The binder covers a loop-rich surface of bacterial phosphoribosyl-AMP cyclohydrolase, where glutamates and aspartates lie among arginines and hydrophobic patches. It is an antibody Fv, and its residues are marked HC (heavy chain) or LC (light chain) and numbered sequentially along each chain. Unmarked residues belong to the target. All structures and binding effects here are computed, and none was measured.

Target: MSIAQEVRFGEDGLIPVVITDAETRRLLVLCYMNAEALEKTISEGRVHTYSRSRGRVVLKGVTSGHVQALEEIRVNCDGNSLEIRVVQEVAACHAGYYSCFYRHWNPSDGTWSVDDERVFDPDRVYA

Starting design and first incumbent: VH: QVQLVQSGAEVKKPGASVKVSCKAFGYTFTFGRTHWVRQAPGQGLEWVGWIRGDTGKTNYAQKFQGRVTMTRDTSISTAYMELSRLRSDDTAVYYCARKNFNPRPTWIWGQGTMVTVSS VL: DIQMTQSPSSVSASVGDRVTIACRASESIYQLLNWYQQRPGKAPQLLIYAADILESGVPSRFSGSGSGTDFTLTINSLQPEDFATYYCQQSFSYPFTFGGGTKLEIK

The two are predicted to dock like this:
Amino acid sequence: MSIAQEVRFGEDGLIPVVITDAETRRLLVLCYMNAEALEKTISEGRVHTYSRSRGRVVLKGVTSGHVQALEEIRVNCDGNSLEIRVVQEVAACHAGYYSCFYRHWNPSDGTWSVDDERVFDPDRVYA
Amino acid sequence: QVQLVQSGAEVKKPGASVKVSCKAFGYTFTFGRTHWVRQAPGQGLEWVGWIRGDTGKTNYAQKFQGRVTMTRDTSISTAYMELSRLRSDDTAVYYCARKNFNPRPTWIWGQGTMVTVSS
Amino acid sequence: DIQMTQSPSSVSASVGDRVTIACRASESIYQLLNWYQQRPGKAPQLLIYAADILESGVPSRFSGSGSGTDFTLTINSLQPEDFATYYCQQSFSYPFTFGGGTKLEIK
């Protein structure tokens, strides 16, 4: 049974995907998949995304070497978004943090707090 | 701080079984994997397998399939590794290890449990 | 299974020397490689993860490099506490596998 027939892609052919840490359940990153990216993620066991800038499916983390292993795919009630649980060793964030959600805004006083430390220097990894 | 404390040394005869425990302190045990790694005297490191805290699902190295059983008790934050039909080449230090994050990813290792198999 | 080949198996060196240890994977593991230091009678301690990222508290004389199949641990200006056994380990796929180890001994 194909999961691609169980989900609703948007008009642009993409479905939003939240990636979470299988070990801690921490939210890591929001990305997008087309049908090809979803099928490759399942068949290869590594997360693939659709790159709008490149116009194609790419292995997530291929440039940095920080690939993510598929553990579980969950679908929301409307079938129009996914949670994918992954085993991640290094980082999901181009800014060098383990999670792209590395800081929070405090509604009580309007201030920002950075929760995490960088795990790598993005200037050394991305050109 | 996060710490893994293992049960004490064991001496066993060939054919017996041993059960090693690994208790976690200072973090939520529920979700992560507890890995087991052994090291024979004077030898390198060998991965035995893991158990997930949340589901109890296991993954064993092929060499140990059929002889190893991993379990856990989430109420006391403890993982167990049982190795049956012991033989002399199972003599090793057995380590547990868990991946943790605070504020960066890291691996936490137990102190090791010496298991000696001799007649 | 992914085989990890580590070389050399032992090195004799003096305090202040530069030592390089190699590790090769039988297939691409991208950058998912760890380096451990183990002193006699102690559990392994993580030095480097993801091929080139130093663990918290590890001195800057340690460095890692490589991606794909070929990886290197370098120790610049050896100190007395660096005489230990070093292991590489791939974290790309199960079963996790280790290199055979490199024993670093004082000359």
């Amino acid at each position: 049974m194909s999961i691609a027939q169980e989900v609703r892609f948007g008009e642009d052919g993409l479905i939003p995907v939240v990636i979470t840490d299988a070990e801690t359940r921490r939210l890591l990153v929001l990305c997008y998949m087309n049908a090809e990216a979803l099928e490759k993620t399942i068949s290869e066991g590594r997360v693939h995304t659709y790159s709008r800038s490149r116009g194609r499916v790419v292995l997530k983390g291929v440039t940095s070497g920080h690939v993510q292993a598929l553990e579980e795919i969950r679908v929301n009630c409307d079938g129009n978004s996914l949670e994918i649980r992954v085993v991640q060793e290094v980082a999901a964030c181009h800014a060098g943090y383990y999670s792209c959600f590395y800081r929070h805004w405090n509604p009580s006083d309007g201030t920002w707090s950075v929760d995490d430390e960088r795990v790598f220097d993005p200037d050394r990894v991305y050109a | 701080q996060v710490q893994l404390v293992q049960s004490g040394a064991e001496v066993k005869k060939p054919g017996a079984s041993v059960k090693v425990s690994c208790k976690a302190f200072g973090y939520t045990f529920t979700f992560g994997r507890t890995h087991w790694v052994r090291q024979a005297p004077g030898q390198g490191l060998e991965w035995v397998g893991w158990i997930r805290g949340d589901t109890g699902k296991t993954n064993y190295a092929q060499k140990f399939q059929g002889r190893v059983t991993m379990t856990r008790d989430t109420s006391i934050s403890t993982a167990y590794m049982e190795l049956s039909r012991l033989r002399s080449d199972d003599t090793a230090v057995y380590y547990c290890a868990r991946k943790n994050f605070n504020p960066r990813p890291t691996w936490i290792w137990g102190q090791g449990t010496m298991v000696t198999v001799s007649s | 299974d992914i085989q990890m080949t580590q070389s050399p198996s032992s090195v004799s060196a003096s305090v202040g020397d530069r030592v390089t240890i190699a590790c090769r994977a039988s297939e691409s593991i991208y950058q998912l490689l760890n380096w451990y230091q183990q002193r006699p009678g102690k559990a392994p301690q993580l030095l480097i993860y993801a091929a080139d990222i130093l663990e918290s508290g590890v001195p800057s004389r340690f460095s890692g490099s490589g991606s794909g199949t070929d990886f290197t641990l370098t120790i610049n200006s050896l100190q007395p506490e660096d005489f230990a056994t070093y292991y590489c380990q791939q974290s790309f796929s199960y079963p996790f596998t280790f290199g055979g180890g490199t024993k670093l001994e004082i000359k």

## Variant 1: LC S91F

LC S91 rests against target E89. Replacing it with phenylalanine is predicted to diminish binding. No reliable pose emerges, but a rigid ring may fit badly beside the glutamate.

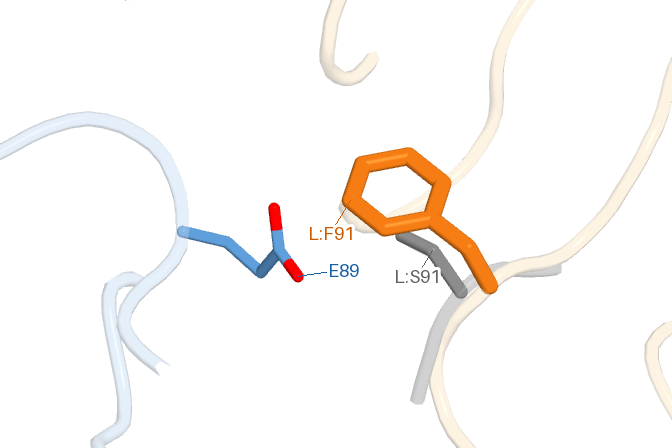
LC S91F beside E89, with the old side chain gray, the new one orange and the target blue. These views use one predicted model apiece and draw its polar contacts as dashes; the description keeps to bonds found in a majority of the models.

## Variant 2: HC D54Y, LC F92Y

HC D54 forms a salt bridge with R25, while LC F92 contacts R46 and V67 and hydrogen-bonds to R46 through its backbone. Tyrosine at both positions gives a predicted loss. The pose is uncertain, though removing the charge partner of R25 is a plausible cost.

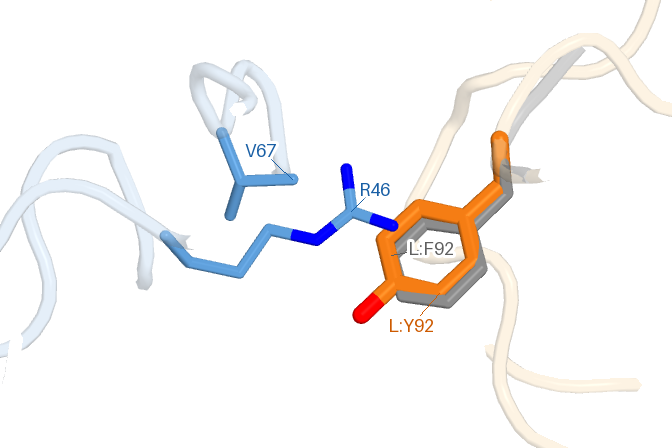
LC F92Y with R46 and V67, overlaid on the incumbent's pose.

## Variant 3: HC R104Y, LC Y49F

HC R104 lies against E117 and V119 and hydrogen-bonds to the backbone of R118 and V119. Framework residue LC Y49 grazes E89 and V119. The replacements are expected to reduce affinity. No dependable structure results, but tyrosine probably cannot reproduce the arginine's hydrogen bonds.

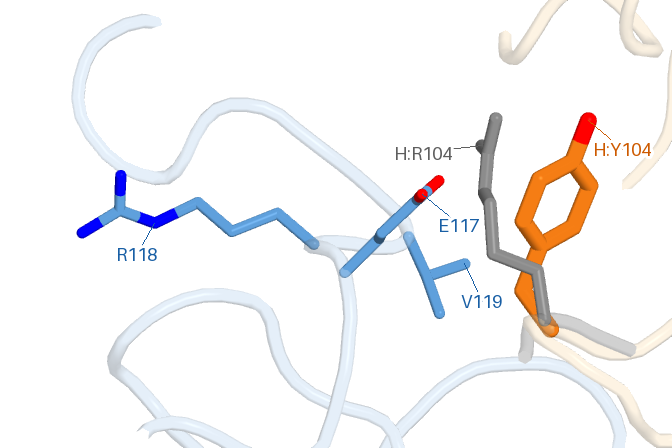
HC R104Y with E117, R118 and V119.

## Variant 4: HC F101R, HC W107F

In CDR-H3, HC F101 packs against Y98 and D116, and HC W107 brushes E89. This variant is a poorer predicted binder. Lost aromatic packing may contribute, although the pose is unresolved and neither replacement is tested alone.

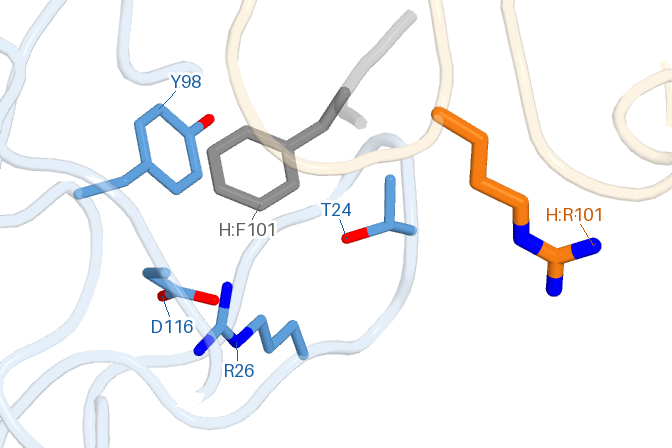
HC F101R with T24, R26, Y98 and D116, overlaid on the incumbent's pose.

## Variant 5: HC N102R

HC N102, also in CDR-H3, has no lasting target contact. Arginine here is predicted to boost binding greatly, and the variant becomes the incumbent.

HC R102 forms a salt bridge with D116 despite the nearby positive charge of R26, so its reach and charge likely explain the gain. HC K99 adds packing and a hydrogen bond at E89, and HC P103 bonds backbone to backbone with E117. In exchange, HC R33 loses its backbone bond to E23, HC R52 its bridge to E71, and HC R104 its packing against E117.

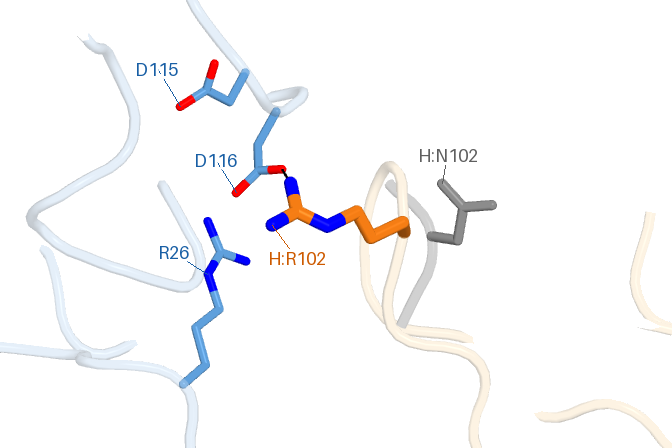
HC N102R with R26, D115 and D116.

## Variant 6: HC R102G, LC F92Y

HC R102 pairs with D116, and LC F92 sits against R46 and V67. Changing them to glycine and tyrosine brings a large predicted loss. The geometry is uncertain, but glycine cannot keep the salt bridge and may loosen the loop.

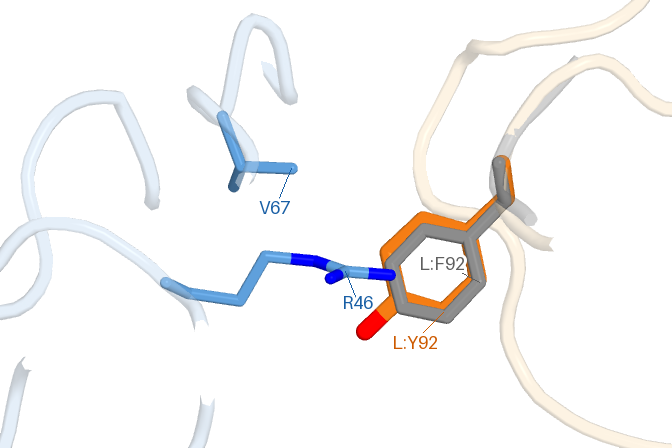
LC F92Y with R46 and V67.

## Variant 7: LC Q31L

LC Q31 contacts G65 in a target loop. Leucine is expected to reduce affinity. It still touches G65, while HC R104 loses its hydrogen bond to the R118 backbone. The local contacts offer no clear explanation.

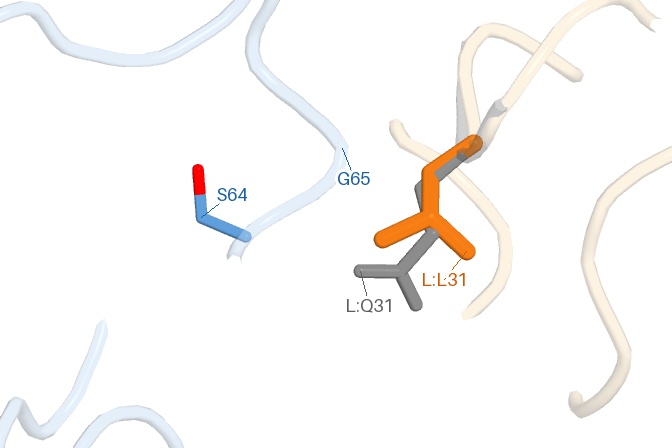
LC Q31L with S64 and G65.

## Variant 8: LC Y94H

LC Y94 only skims V87, on a target strand. Histidine makes a poorer predicted binder. It finds no steady contact, and HC K99 stops packing against E89, which suggests that the tyrosine supports the interface indirectly.

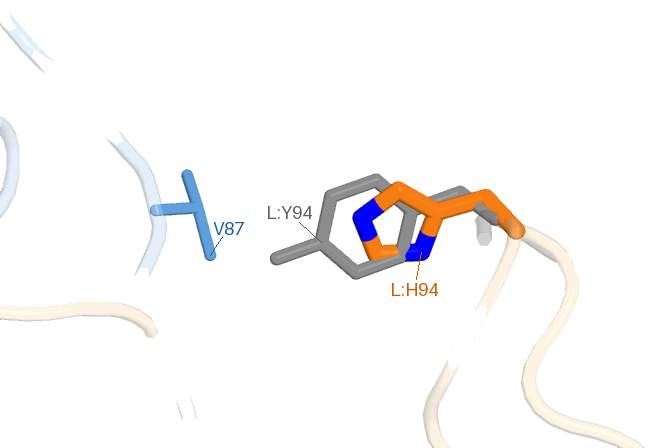
LC Y94H with V87.

## Variant 9: HC R52F, LC S91L

HC R52 sits near the like-charged R25, and LC S91 contacts E89. Together the replacements are expected to enhance affinity, and both are carried forward.

HC F52 packs against E23 and LC L91 against E89. HC R33 regains its backbone bond to E23, while HC K99 gains a salt bridge with E23 and loses its bond to the E89 backbone. Less repulsion from R25 may help, and leucine may fit where the larger phenylalanine did not, but their contributions cannot be separated.

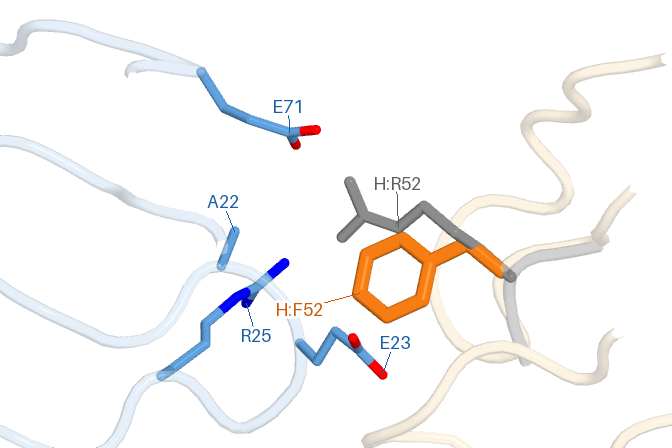
HC R52F with A22, E23, R25 and E71.

## Variant 10: HC R102N, HC R104F

HC R102 bridges to D116, while HC R104 touches E117 and V119 and bonds to the latter's backbone. Replacing both is predicted to diminish binding sharply. There is no trustworthy pose, but losing two positive charges beside an acidic loop is a likely cause.

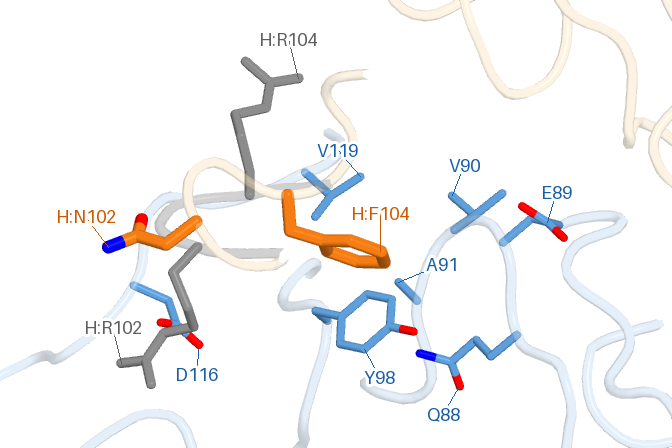
HC R102N and HC R104F with E89, Y98, D116 and V119, overlaid on the incumbent's pose.

## Variant 11: HC R102L, LC F92Y

Leucine replaces HC R102, the partner of D116, and tyrosine replaces LC F92 against R46 and V67. The result is a far poorer predicted binder, with no settled pose. Hydrophobic bulk seems no substitute for charge, though LC F92Y may share the blame.

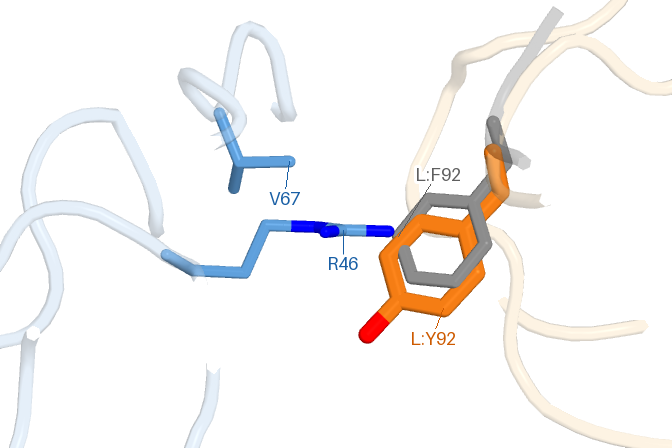
LC F92Y with R46 and V67.

## Variant 12: HC F101Y, HC R102S

HC F101 now lies against E23, T24 and Y98, next to the bridge from HC R102 to D116. This pair of replacements yields a predicted loss.

HC Y101 keeps the packing and hydrogen-bonds to E23, but HC S102 makes no stable contact. HC R33 trades its backbone bond to E23 for a salt bridge, HC K99 loses its E23 bridge, and LC L32 gains contact with V67. The new contacts may partly offset the missing D116 bridge.

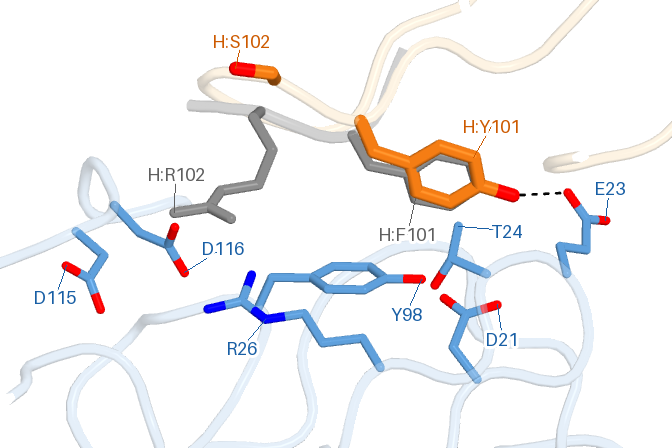
HC F101Y and HC R102S with E23, T24, Y98 and D116.

## Variant 13: HC R33H

HC R33 presses against E23, bonds to it through its backbone and forms a salt bridge with E71. Histidine is expected to reduce affinity substantially. The pose is unresolved, but this shorter, mostly neutral side chain probably cannot maintain the bridge.

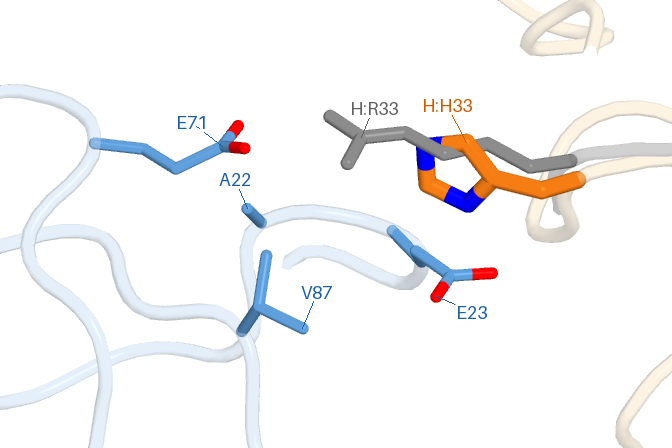
HC R33H with A22, E23, E71 and V87, overlaid on the incumbent's pose.

## Variant 14: LC I53W

LC I53 rests on the hydrophobic pair V119 and F120. A large predicted loss follows its replacement with tryptophan. The bulky indole may crowd this patch, although no reliable structure confirms it.

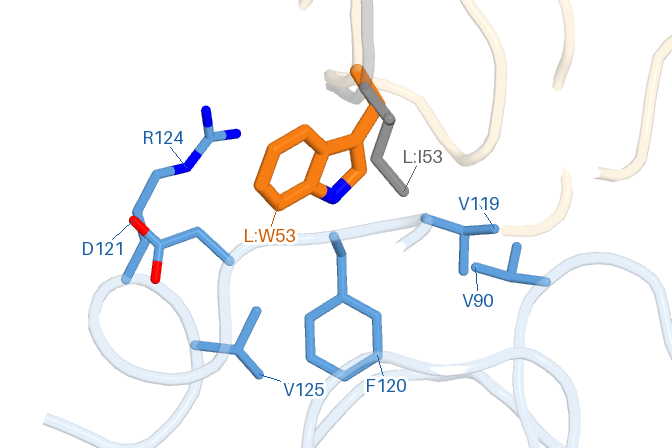
LC I53W with V90, V119 and F120.

## Variant 15: LC Q31K

LC Q31 touches G65 and now shares a backbone hydrogen bond with it. Lysine is predicted to boost binding and joins the incumbent. The contacts are unchanged and leave the gain unexplained. Given the loss with leucine, this position may prefer a polar or positive side chain.

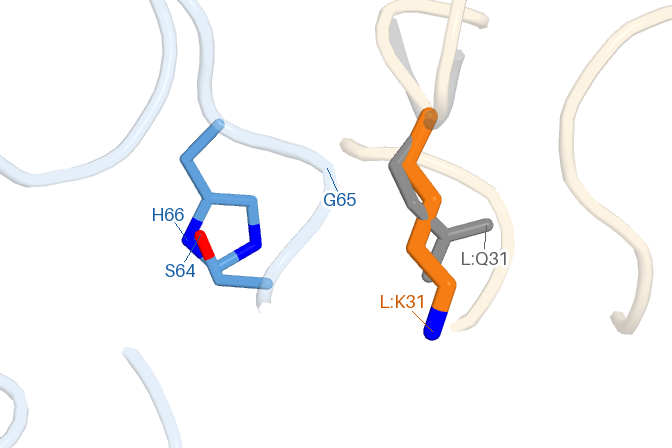
LC Q31K with S64, G65 and H66.

## Variant 16: HC F31E, LC Y49T

In the incumbent, HC F31 contacts T24 and LC Y49 contacts V119. The replacements bring a predicted gain, and both are kept. HC E31 still meets T24, LC T49 has no steady contact, and HC R102 now packs against R26. Glutamate may suit the neighborhood of R25 and R26, but no new salt bridge appears and neither replacement is isolated.

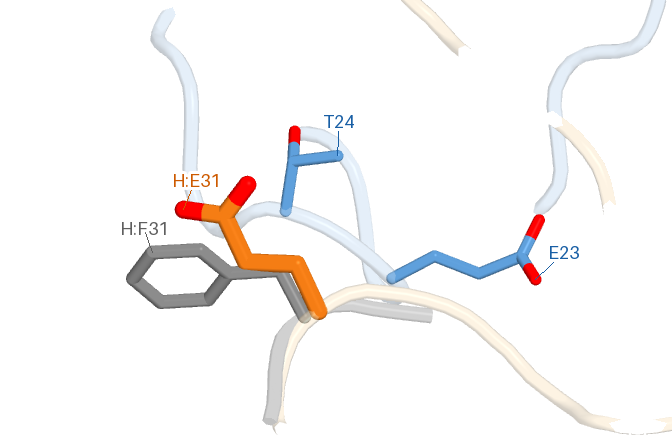
HC F31E with E23 and T24.

## Variant 17: LC Y94R

LC Y94 lightly touches E71 and V87. Arginine is predicted to diminish binding. It finds no lasting partner, and HC R33 leaves E71 for salt bridges with E23 and E89 and packing against V87. The added charge may displace HC R33, again suggesting a supporting role for the tyrosine.

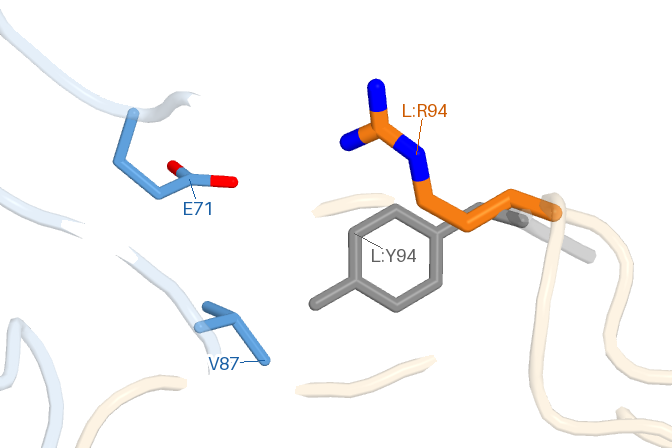
LC Y94R with E71 and V87.

## The resulting design

Variant 16 ranks highest and is a far better predicted binder than the start. It carries HC F31E, HC R52F, HC N102R, LC Q31K, LC Y49T and LC S91L.

Final design: VH: QVQLVQSGAEVKKPGASVKVSCKAFGYTFTEGRTHWVRQAPGQGLEWVGWIFGDTGKTNYAQKFQGRVTMTRDTSISTAYMELSRLRSDDTAVYYCARKNFRPRPTWIWGQGTMVTVSS VL: DIQMTQSPSSVSASVGDRVTIACRASESIYKLLNWYQQRPGKAPQLLITAADILESGVPSRFSGSGSGTDFTLTINSLQPEDFATYYCQQLFSYPFTFGGGTKLEIK

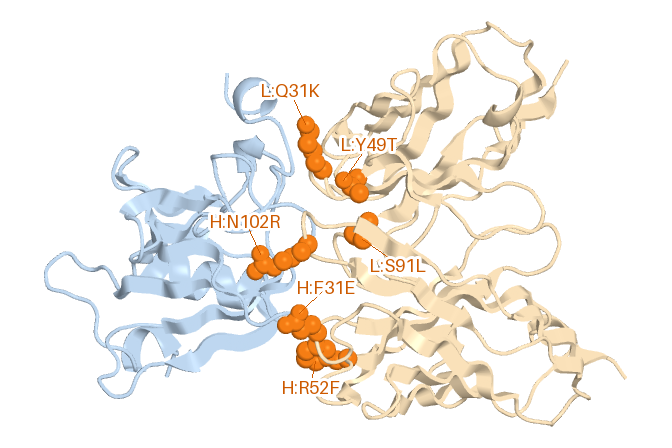
The whole complex, with the target pale blue, the binder pale orange and side chains changed from the start as orange spheres.

## What the target wants

The predictions favor long, positive side chains placed against specific acids: HC R102 at D116, HC R33 at E71 and, though never varied, HC K99 at E23 and E89. Near R25 they appear to prefer neutral or acidic residues, as in HC F52, HC E31 and HC D54, although that evidence comes from paired replacements. Beside G65, they favor LC K31.

Around these charges, the modelled interface uses aromatic packing from HC F101, LC Y30 and LC F92, medium-sized aliphatic side chains at LC I53 and LC L91, and HC R104 against V119. The predictions argue against removing HC R33 or HC R102, putting large rings at LC positions 53 and 91, or exchanging LC Y94 for histidine or arginine, however slight its contact looks.